User: A methionine on a helix of Streptomyces acyl carrier protein lies in the patch this nanobody is modelled against. What surrounds it?

Target: MSETGSIEESVREIIADVLGADPADIPADQALAALGWDSMNSMEALVRLEKQFSVDLDLRSFHAAYTVTDMVALVEKF

Starting nanobody: QVQLVESGGGVVQPGRSLRLSCAASGFTSIILIWGWYRQAPGKQRELVASIITATDIPNYADSVKGRFTISRDNSKNTMYLQMNSLKPEDTAVYYCATFARDLSTGRLAHHWGQGTQVTVSS

Computed backbone of the complex, before any changes:
Amino acid sequence: MSETGSIEESVREIIADVLGADPADIPADQALAALGWDSMNSMEALVRLEKQFSVDLDLRSFHAAYTVTDMVALVEKF
Amino acid sequence: QVQLVESGGGVVQPGRSLRLSCAASGFTSIILIWGWYRQAPGKQRELVASIITATDIPNYADSVKGRFTISRDNSKNTMYLQMNSLKPEDTAVYYCATFARDLSTGRLAHHWGQGTQVTVSS
């Protein structure tokens, strides 16, 4: 597995797919709520990320994440 | 396949209460999170409240915090939305939604109810 940039791109792709958006339209520091992100989206993203990276993400921490960068930090703990 | 049936909508005066119910059937799925969305005429659909099945952790839109309470009864596979201190701005069609894993295929999917009208007017 490559460095943070590769993890970030994988996270962005999942987030974009959940939103129905182009990954290029989601900067890593973009507040996801401004793009329509909600708790239902967050649950779907959590499940997909756990599968993609073979990790167990903390539900409370993940639902508190505001940006792709926040989510990358949670995935990188593993 | 999960089927969602909403009930409890109606016409009420401002300041009154309503309780919405959403009963899920089709036990080939595990529901991971439940949500209530609403859509007023000319507006985009918005998530009003959600509850994570595994933890019962709720989340609310700012516009309803302190007035609405989401809950569920695991034994009845039913979610509720208690709506207190209703305002005209709460007028909308309310939709039950879930994100679930299909036990037979393992696939993840969103499911939506038909919607129930809530009208708050004097």
């Amino acid at each position: 597995m490559s460095e943070t940039g590769s993890i970030e791109e994988s996270v962005r792709e999942i987030i974009a797919d959940v939103l129905g958006a182009d990954p290029a339209d989601i900067p890593a520091d973009q507040a996801l709520a401004a793009l329509g992100w909600d708790s239902m989206n967050s649950m779907e993203a959590l499940v997909r990320l756990e599968k993609q990276f073979s990790v167990d993400l903390d539900l409370r921490s993940f639902h508190a994440a505001y940006t792709v960068t926040d989510m990358v930090a949670l995935v990188e703990k593993f | 396949q999960v089927q969602l049936v909403e009930s409890g909508g109606g016409v009420v005066q401002p300041g009154r209460s309503l309780r919405l119910s959403c009963a899920a059937s089709g036990f080939t799925s595990i529901i991971l999170i439940w949500g209530w969305y609403r859509q007023a005429p000319g507006k985009q659909r918005e998530l009003v409240a959600s509850i994570i099945t595994a933890t019962d952790i709720p989340n609310y839109a700012d516009s309803v915090k302190g007035r609405f309470t989401i809950s569920r009864d695991n034994s009845k596979n039913t979610m509720y939305l208690q709506m207190n201190s209703l305002k005209p701005e709460d007028t909308a069609v309310y939709y039950c939604a879930t994100f679930a894993r299909d036990l037979s295929t393992g696939r993840l999917a969103h499911h939506w109810g038909q919607g129930t009208q809530v009208t708050v007017s004097s």

Model: That is target M43, contacted by the binder's L32, I33, I52 and F99. Nearby, binder Y37 hydrogen-bonds to target D38, and binder H110 to target E44. Numbering is sequential along each chain, not by an antibody scheme. All structures and binding changes here come from computation rather than laboratory measurement.

User: Taking this nanobody as the parent, what does I to A at position 33 do?

Model: I33, in CDR1, rests against target S39, M40 and M43. Predicted affinity decreases sharply with alanine, and no reliable complex emerges. A methyl group probably leaves too much space beside the methionines.

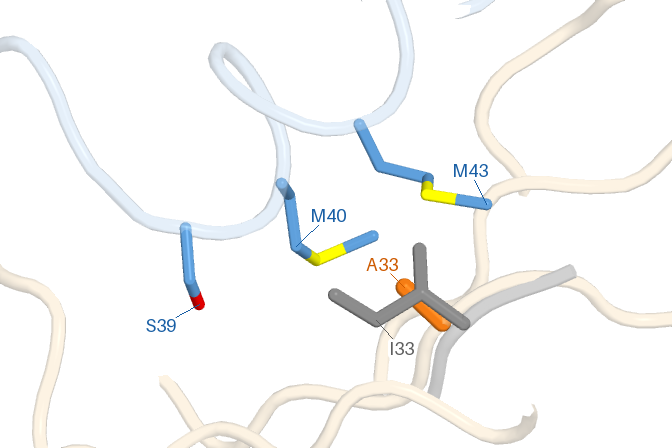
I to A at position 33 by target S39, M40 and M43, with the old side chain gray, the new one orange and target residues blue. These views use one predicted model apiece and draw its polar contacts as dashes; the text counts only contacts that most of the models share.

User: And I to V at position 52?

Model: This CDR2 isoleucine contacts target M43 and H63. Predicted affinity is about the same, so the parent stays. Valine keeps only M43, suggesting that this position's H63 contact is dispensable.

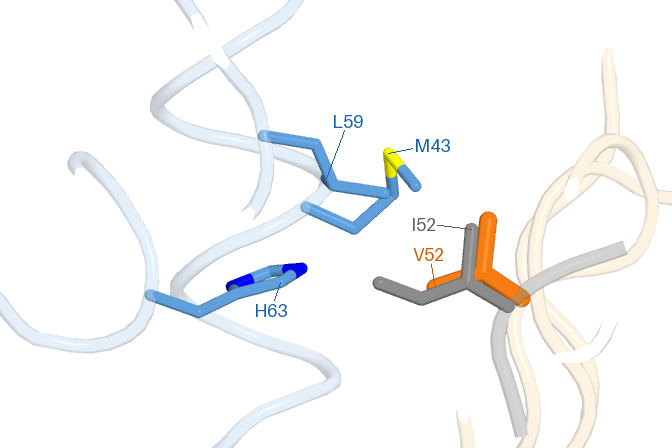
I to V at position 52, with target M43, L59 and H63.

User: What about L to K at position 32?

Model: L32, in CDR1, leans on target M43. The variant is expected to be a far weaker binder. Its placement is uncertain, plausibly because a charge suits this nonpolar surface poorly.

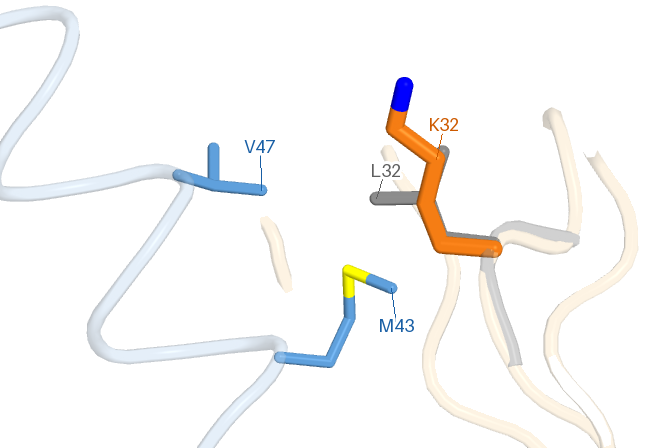
L to K at position 32, overlaid on the parent's pose, with target M43 and V47.

User: S to I at position 50?

Model: S50, in CDR2, only grazes target S39. There is a large decrease in predicted affinity, with no dependable docking. Isoleucine may be too bulky here.

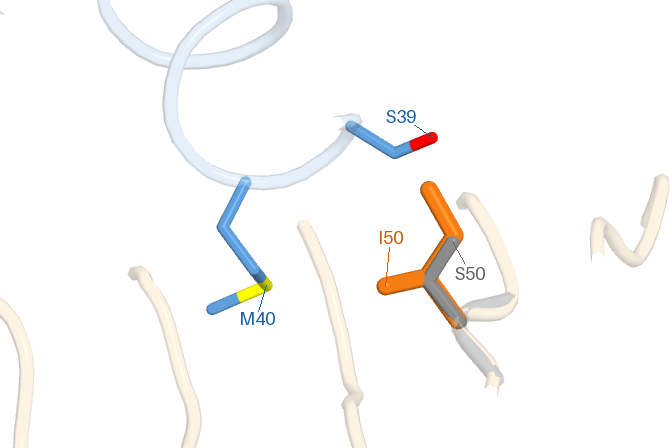
S to I at position 50, overlaid on the parent's pose, with target S39 and M40.

User: And S to D at position 50?

Model: Replacing the same serine beside target S39 again decreases predicted affinity steeply and leaves the pose unresolved. Aspartate is polar, but larger than serine and costly to bury, so the space may need something small and neutral.

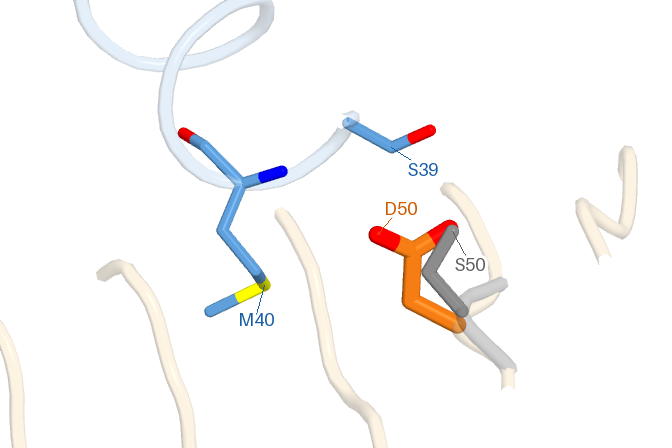
S to D at position 50, overlaid on the parent's pose, with target S39 and M40.

User: What happens with H to G at position 110?

Model: H110, in CDR3, hydrogen-bonds to target E44. Glycine is expected to make a much weaker binder, and no convincing complex forms. Losing that bond and loosening the loop could both contribute.

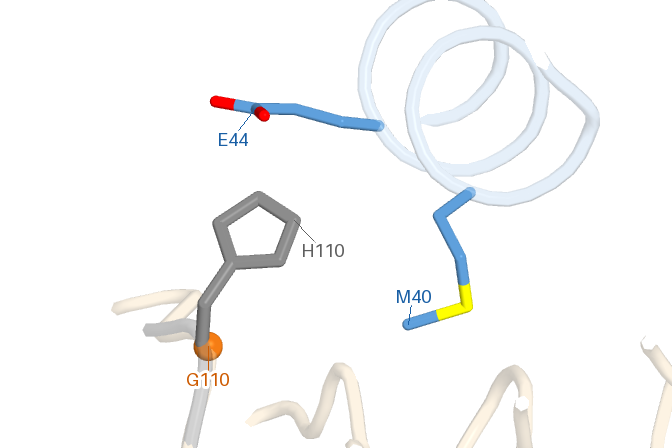
H to G at position 110, overlaid on the parent's pose, with target M40 and E44.

User: L to Y at position 108?

Model: L108, also in CDR3, lies against target V47. Predicted affinity increases, and this variant becomes the parent. Tyrosine meets the same valine, perhaps covering it more fully with its broad ring.

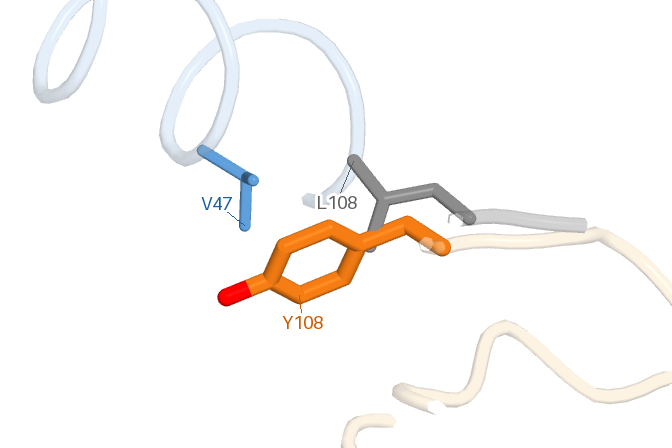
L to Y at position 108, with target V47.

User: How does T to E at position 55 fare?

Model: T55, in CDR2, just brushes target L59. The variant is expected to be a stronger binder, so the swap joins Y108 in the parent. Glutamate settles against L59 and forms a salt bridge with target R60, so both its reach and its charge probably help.

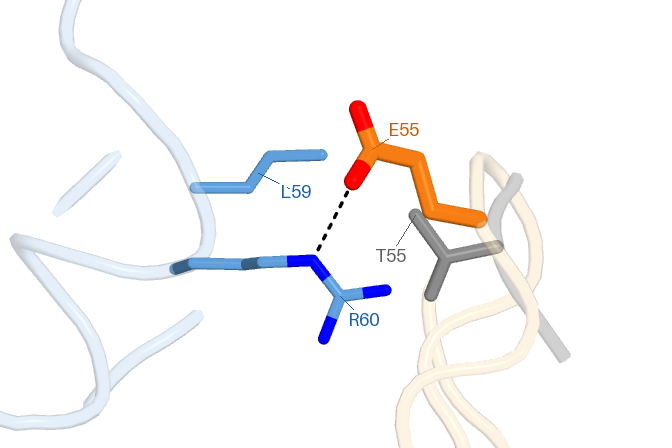
T to E at position 55, with target L59 and R60.

User: Then E to Q at position 55?

Model: E55 contacts target L59 and pairs with R60. With glutamine, predicted affinity decreases, so E55 stays. The similarly sized amide keeps the L59 contact but loses the salt bridge, which suggests that the charge matters.

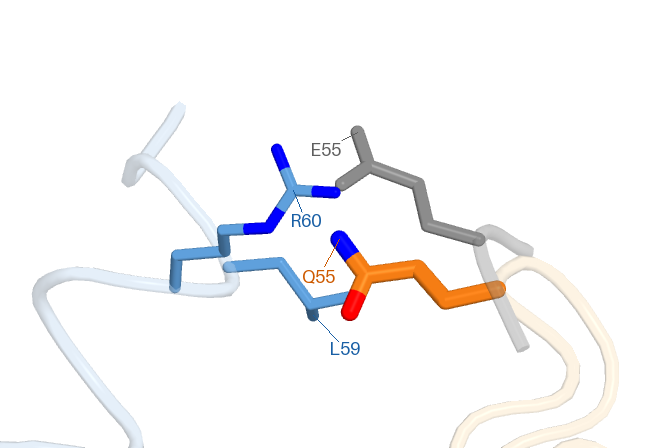
E to Q at position 55, with target L59 and R60.

User: What about S to V at position 50?

Model: In the current parent, S50 hydrogen-bonds to target S39. Valine is expected to give a far weaker binder, with no trustworthy pose. Like isoleucine and aspartate, it adds bulk and removes the hydroxyl, and either could be responsible.

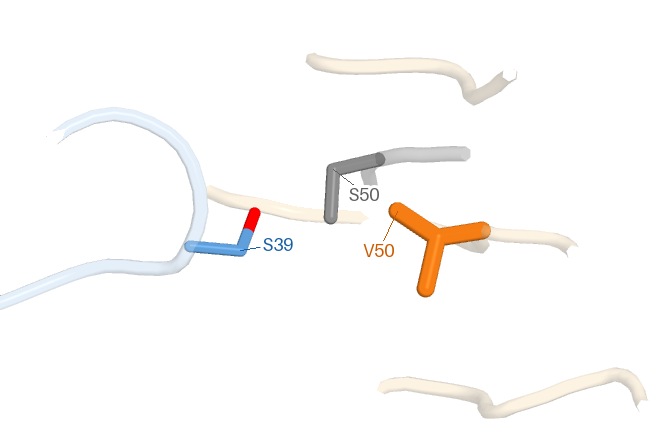
S to V at position 50, with target S39.

User: G to F at position 35?

Model: G35, in CDR1, makes marginal contact with target M40. Predicted affinity decreases greatly, and the nanobody cannot be placed with confidence. There is probably no room for a ring.

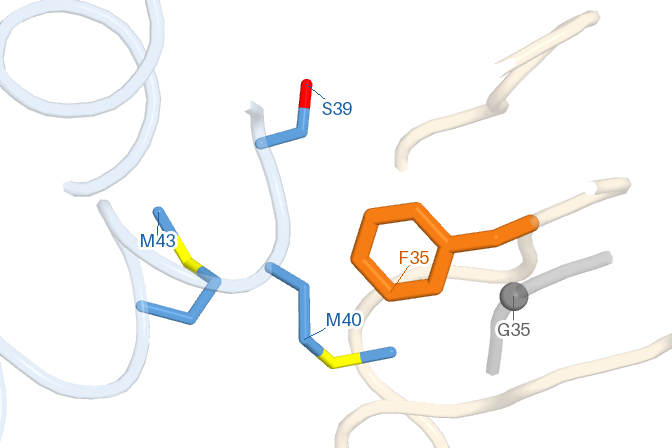
G to F at position 35, with target S39, M40 and M43.

User: And next door, W to F at position 34?

Model: W34 skims target M40. Predicted affinity hardly moves, and the parent is kept. Phenylalanine skims M40 too, while binder L47 loses its contact with that methionine. The ring at position 34 likely contributes little directly to the interface.

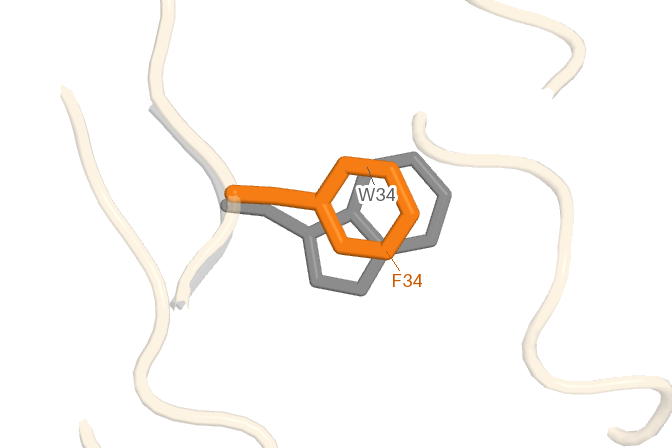
W to F at position 34, with no target residue close enough to draw.

User: P to I at position 58?

Model: P58, in CDR2, has no persistent contact with the target. Predicted affinity increases, and the swap is carried forward. Isoleucine makes no lasting contact either, and binder L47 loses its contact with target M40, so the contacts don't explain the gain.

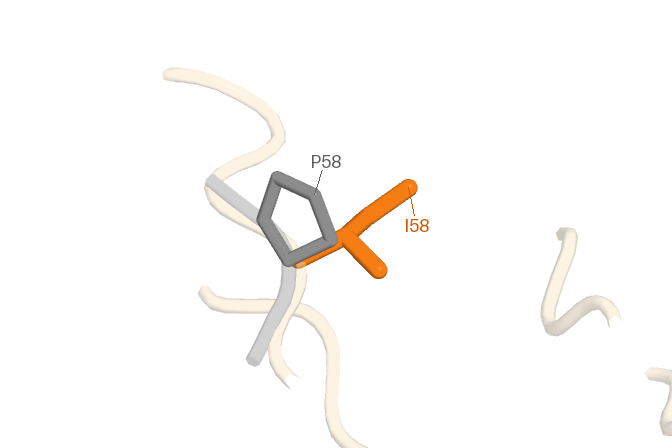
P to I at position 58, with no target residue close enough to draw.

User: What does R to K at position 101 do?

Model: R101, in CDR3, does not consistently touch the target. Predicted affinity is essentially unchanged, so arginine stays. Lysine finds no steady partner either, as fits a conservative swap outside the interface.

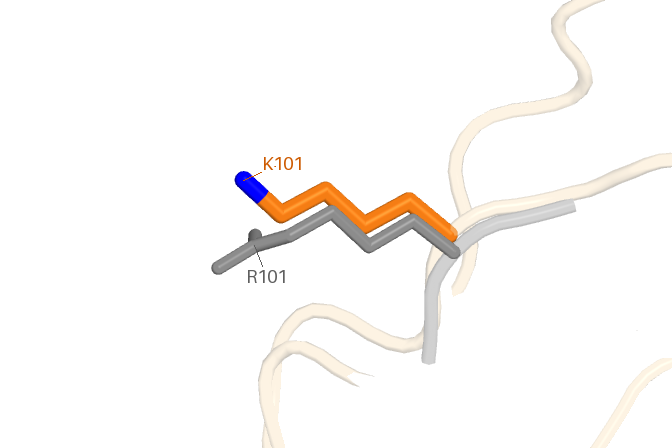
R to K at position 101, with no target residue close enough to draw.

User: L to F at position 32?

Model: L32 still sits against target M43. This variant is expected to be a weaker binder and is set aside. Phenylalanine reaches target V47 as well as M43, but binder F99 loses its M43 contact. The ring may be crowding out a useful neighbour.

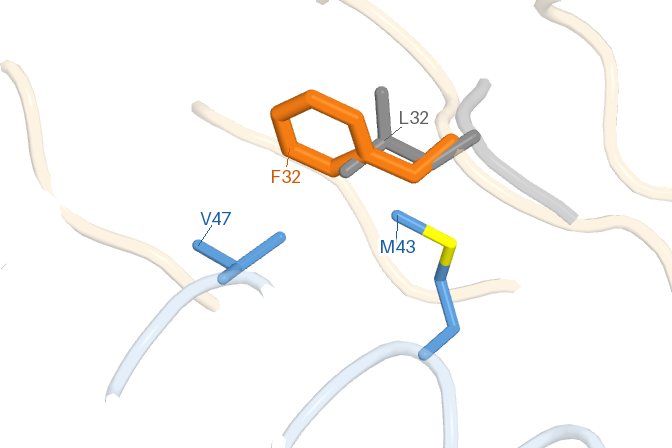
L to F at position 32, with target M43 and V47.

User: How about N to Y at position 59?

Model: Binder N59, in CDR2, rests on target H63 and hydrogen-bonds to it. Predicted affinity stays about level, leaving the parent as it is. Tyrosine merely brushes target S39, so the bond to H63 seems to add little.

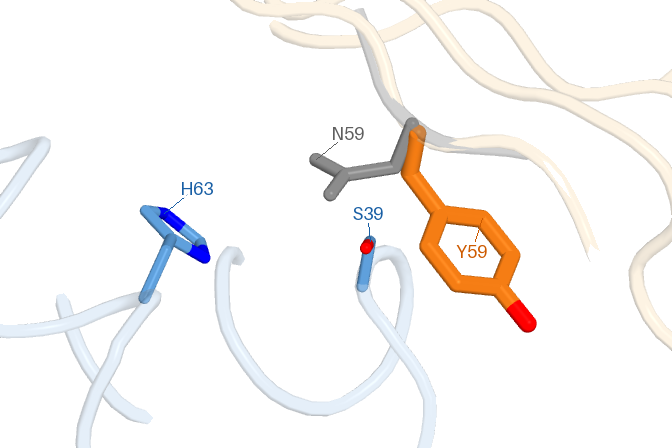
N to Y at position 59, with target S39 and H63.

User: And N to V at position 59?

Model: This replaces the same partner of target H63, again with no clear change in predicted affinity, and N59 is retained. Valine only grazes target S39, and binder I52 loses contact with target M43. The position appears to tolerate quite different side chains.

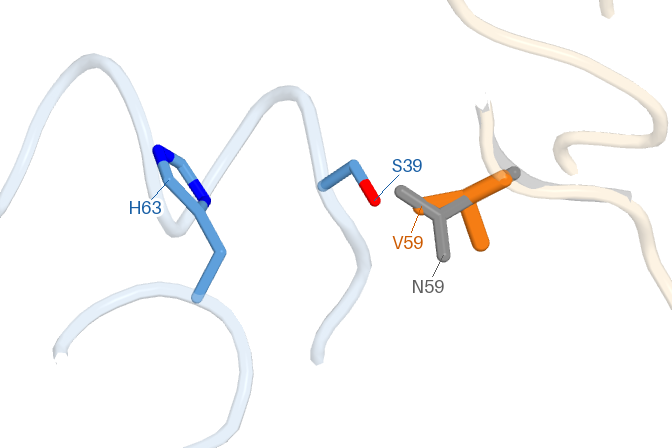
N to V at position 59, with target S39 and H63.

User: I to L at position 33?

Model: I33 nestles against target S39, M40 and M43. Predicted affinity decreases, so isoleucine stays. Leucine touches the same residues, and hydrogen bonds even appear elsewhere: one between binder S50 and target S39, and a backbone bond between binder E55 and target R60. These contacts don't account for the loss, though isoleucine's branching may fit better.

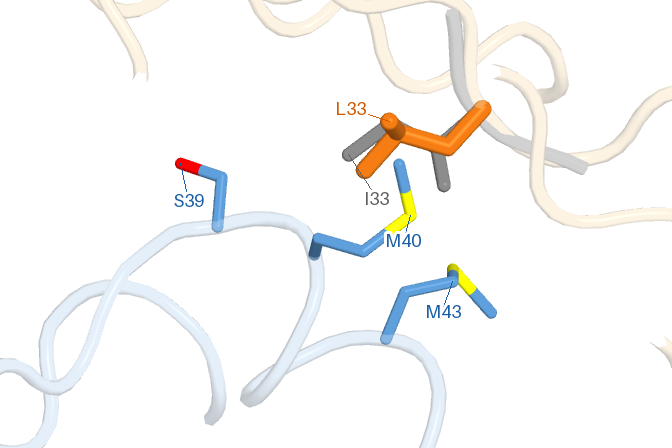
I to L at position 33, with target S39, M40 and M43.

User: Which design ranks highest overall?

Model: The one combining L to Y at position 108, T to E at position 55 and P to I at position 58. It is expected to be a far stronger binder than the start, and its interface is predicted with confidence.

Its sequence: QVQLVESGGGVVQPGRSLRLSCAASGFTSIILIWGWYRQAPGKQRELVASIITAEDIINYADSVKGRFTISRDNSKNTMYLQMNSLKPEDTAVYYCATFARDLSTGRYAHHWGQGTQVTVSS

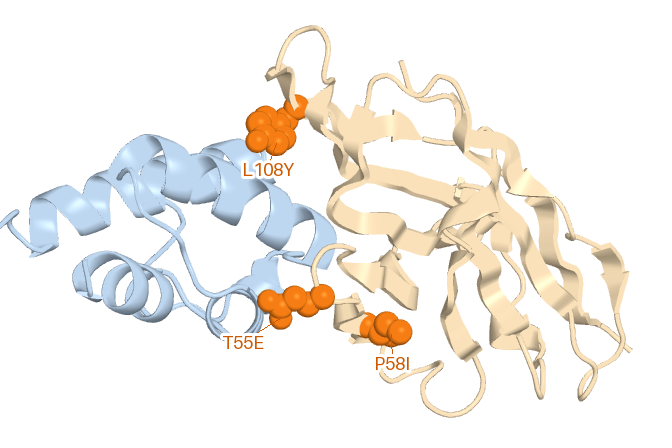
The whole final complex, target pale blue and binder pale orange, with side chains that differ from the start as orange spheres.

User: So what does this target want from a binder?

Model: The predictions favor closely fitted nonpolar cover over target M40, M43 and V47, from leucine at binder position 32, isoleucine at 33 and tyrosine at 108. Around that patch, they favor histidine at 110 for target E44 and a negative charge at 55 for target R60. Isoleucine at 58 is also favored, for unclear reasons.

Binder Y37 and L47 by target D38, binder I57 by target L59 and R60, and binder F99 by target M43 also line the modelled interface, but no variant tests them. Binder positions 34, 52, 59 and 101 tolerate the swaps tried.

The predictions also favor keeping the small binder residues G35 and S50. They argue against lysine or a bulky ring at 32, shrinking or reshaping I33, removing the H110 side chain and neutralizing E55.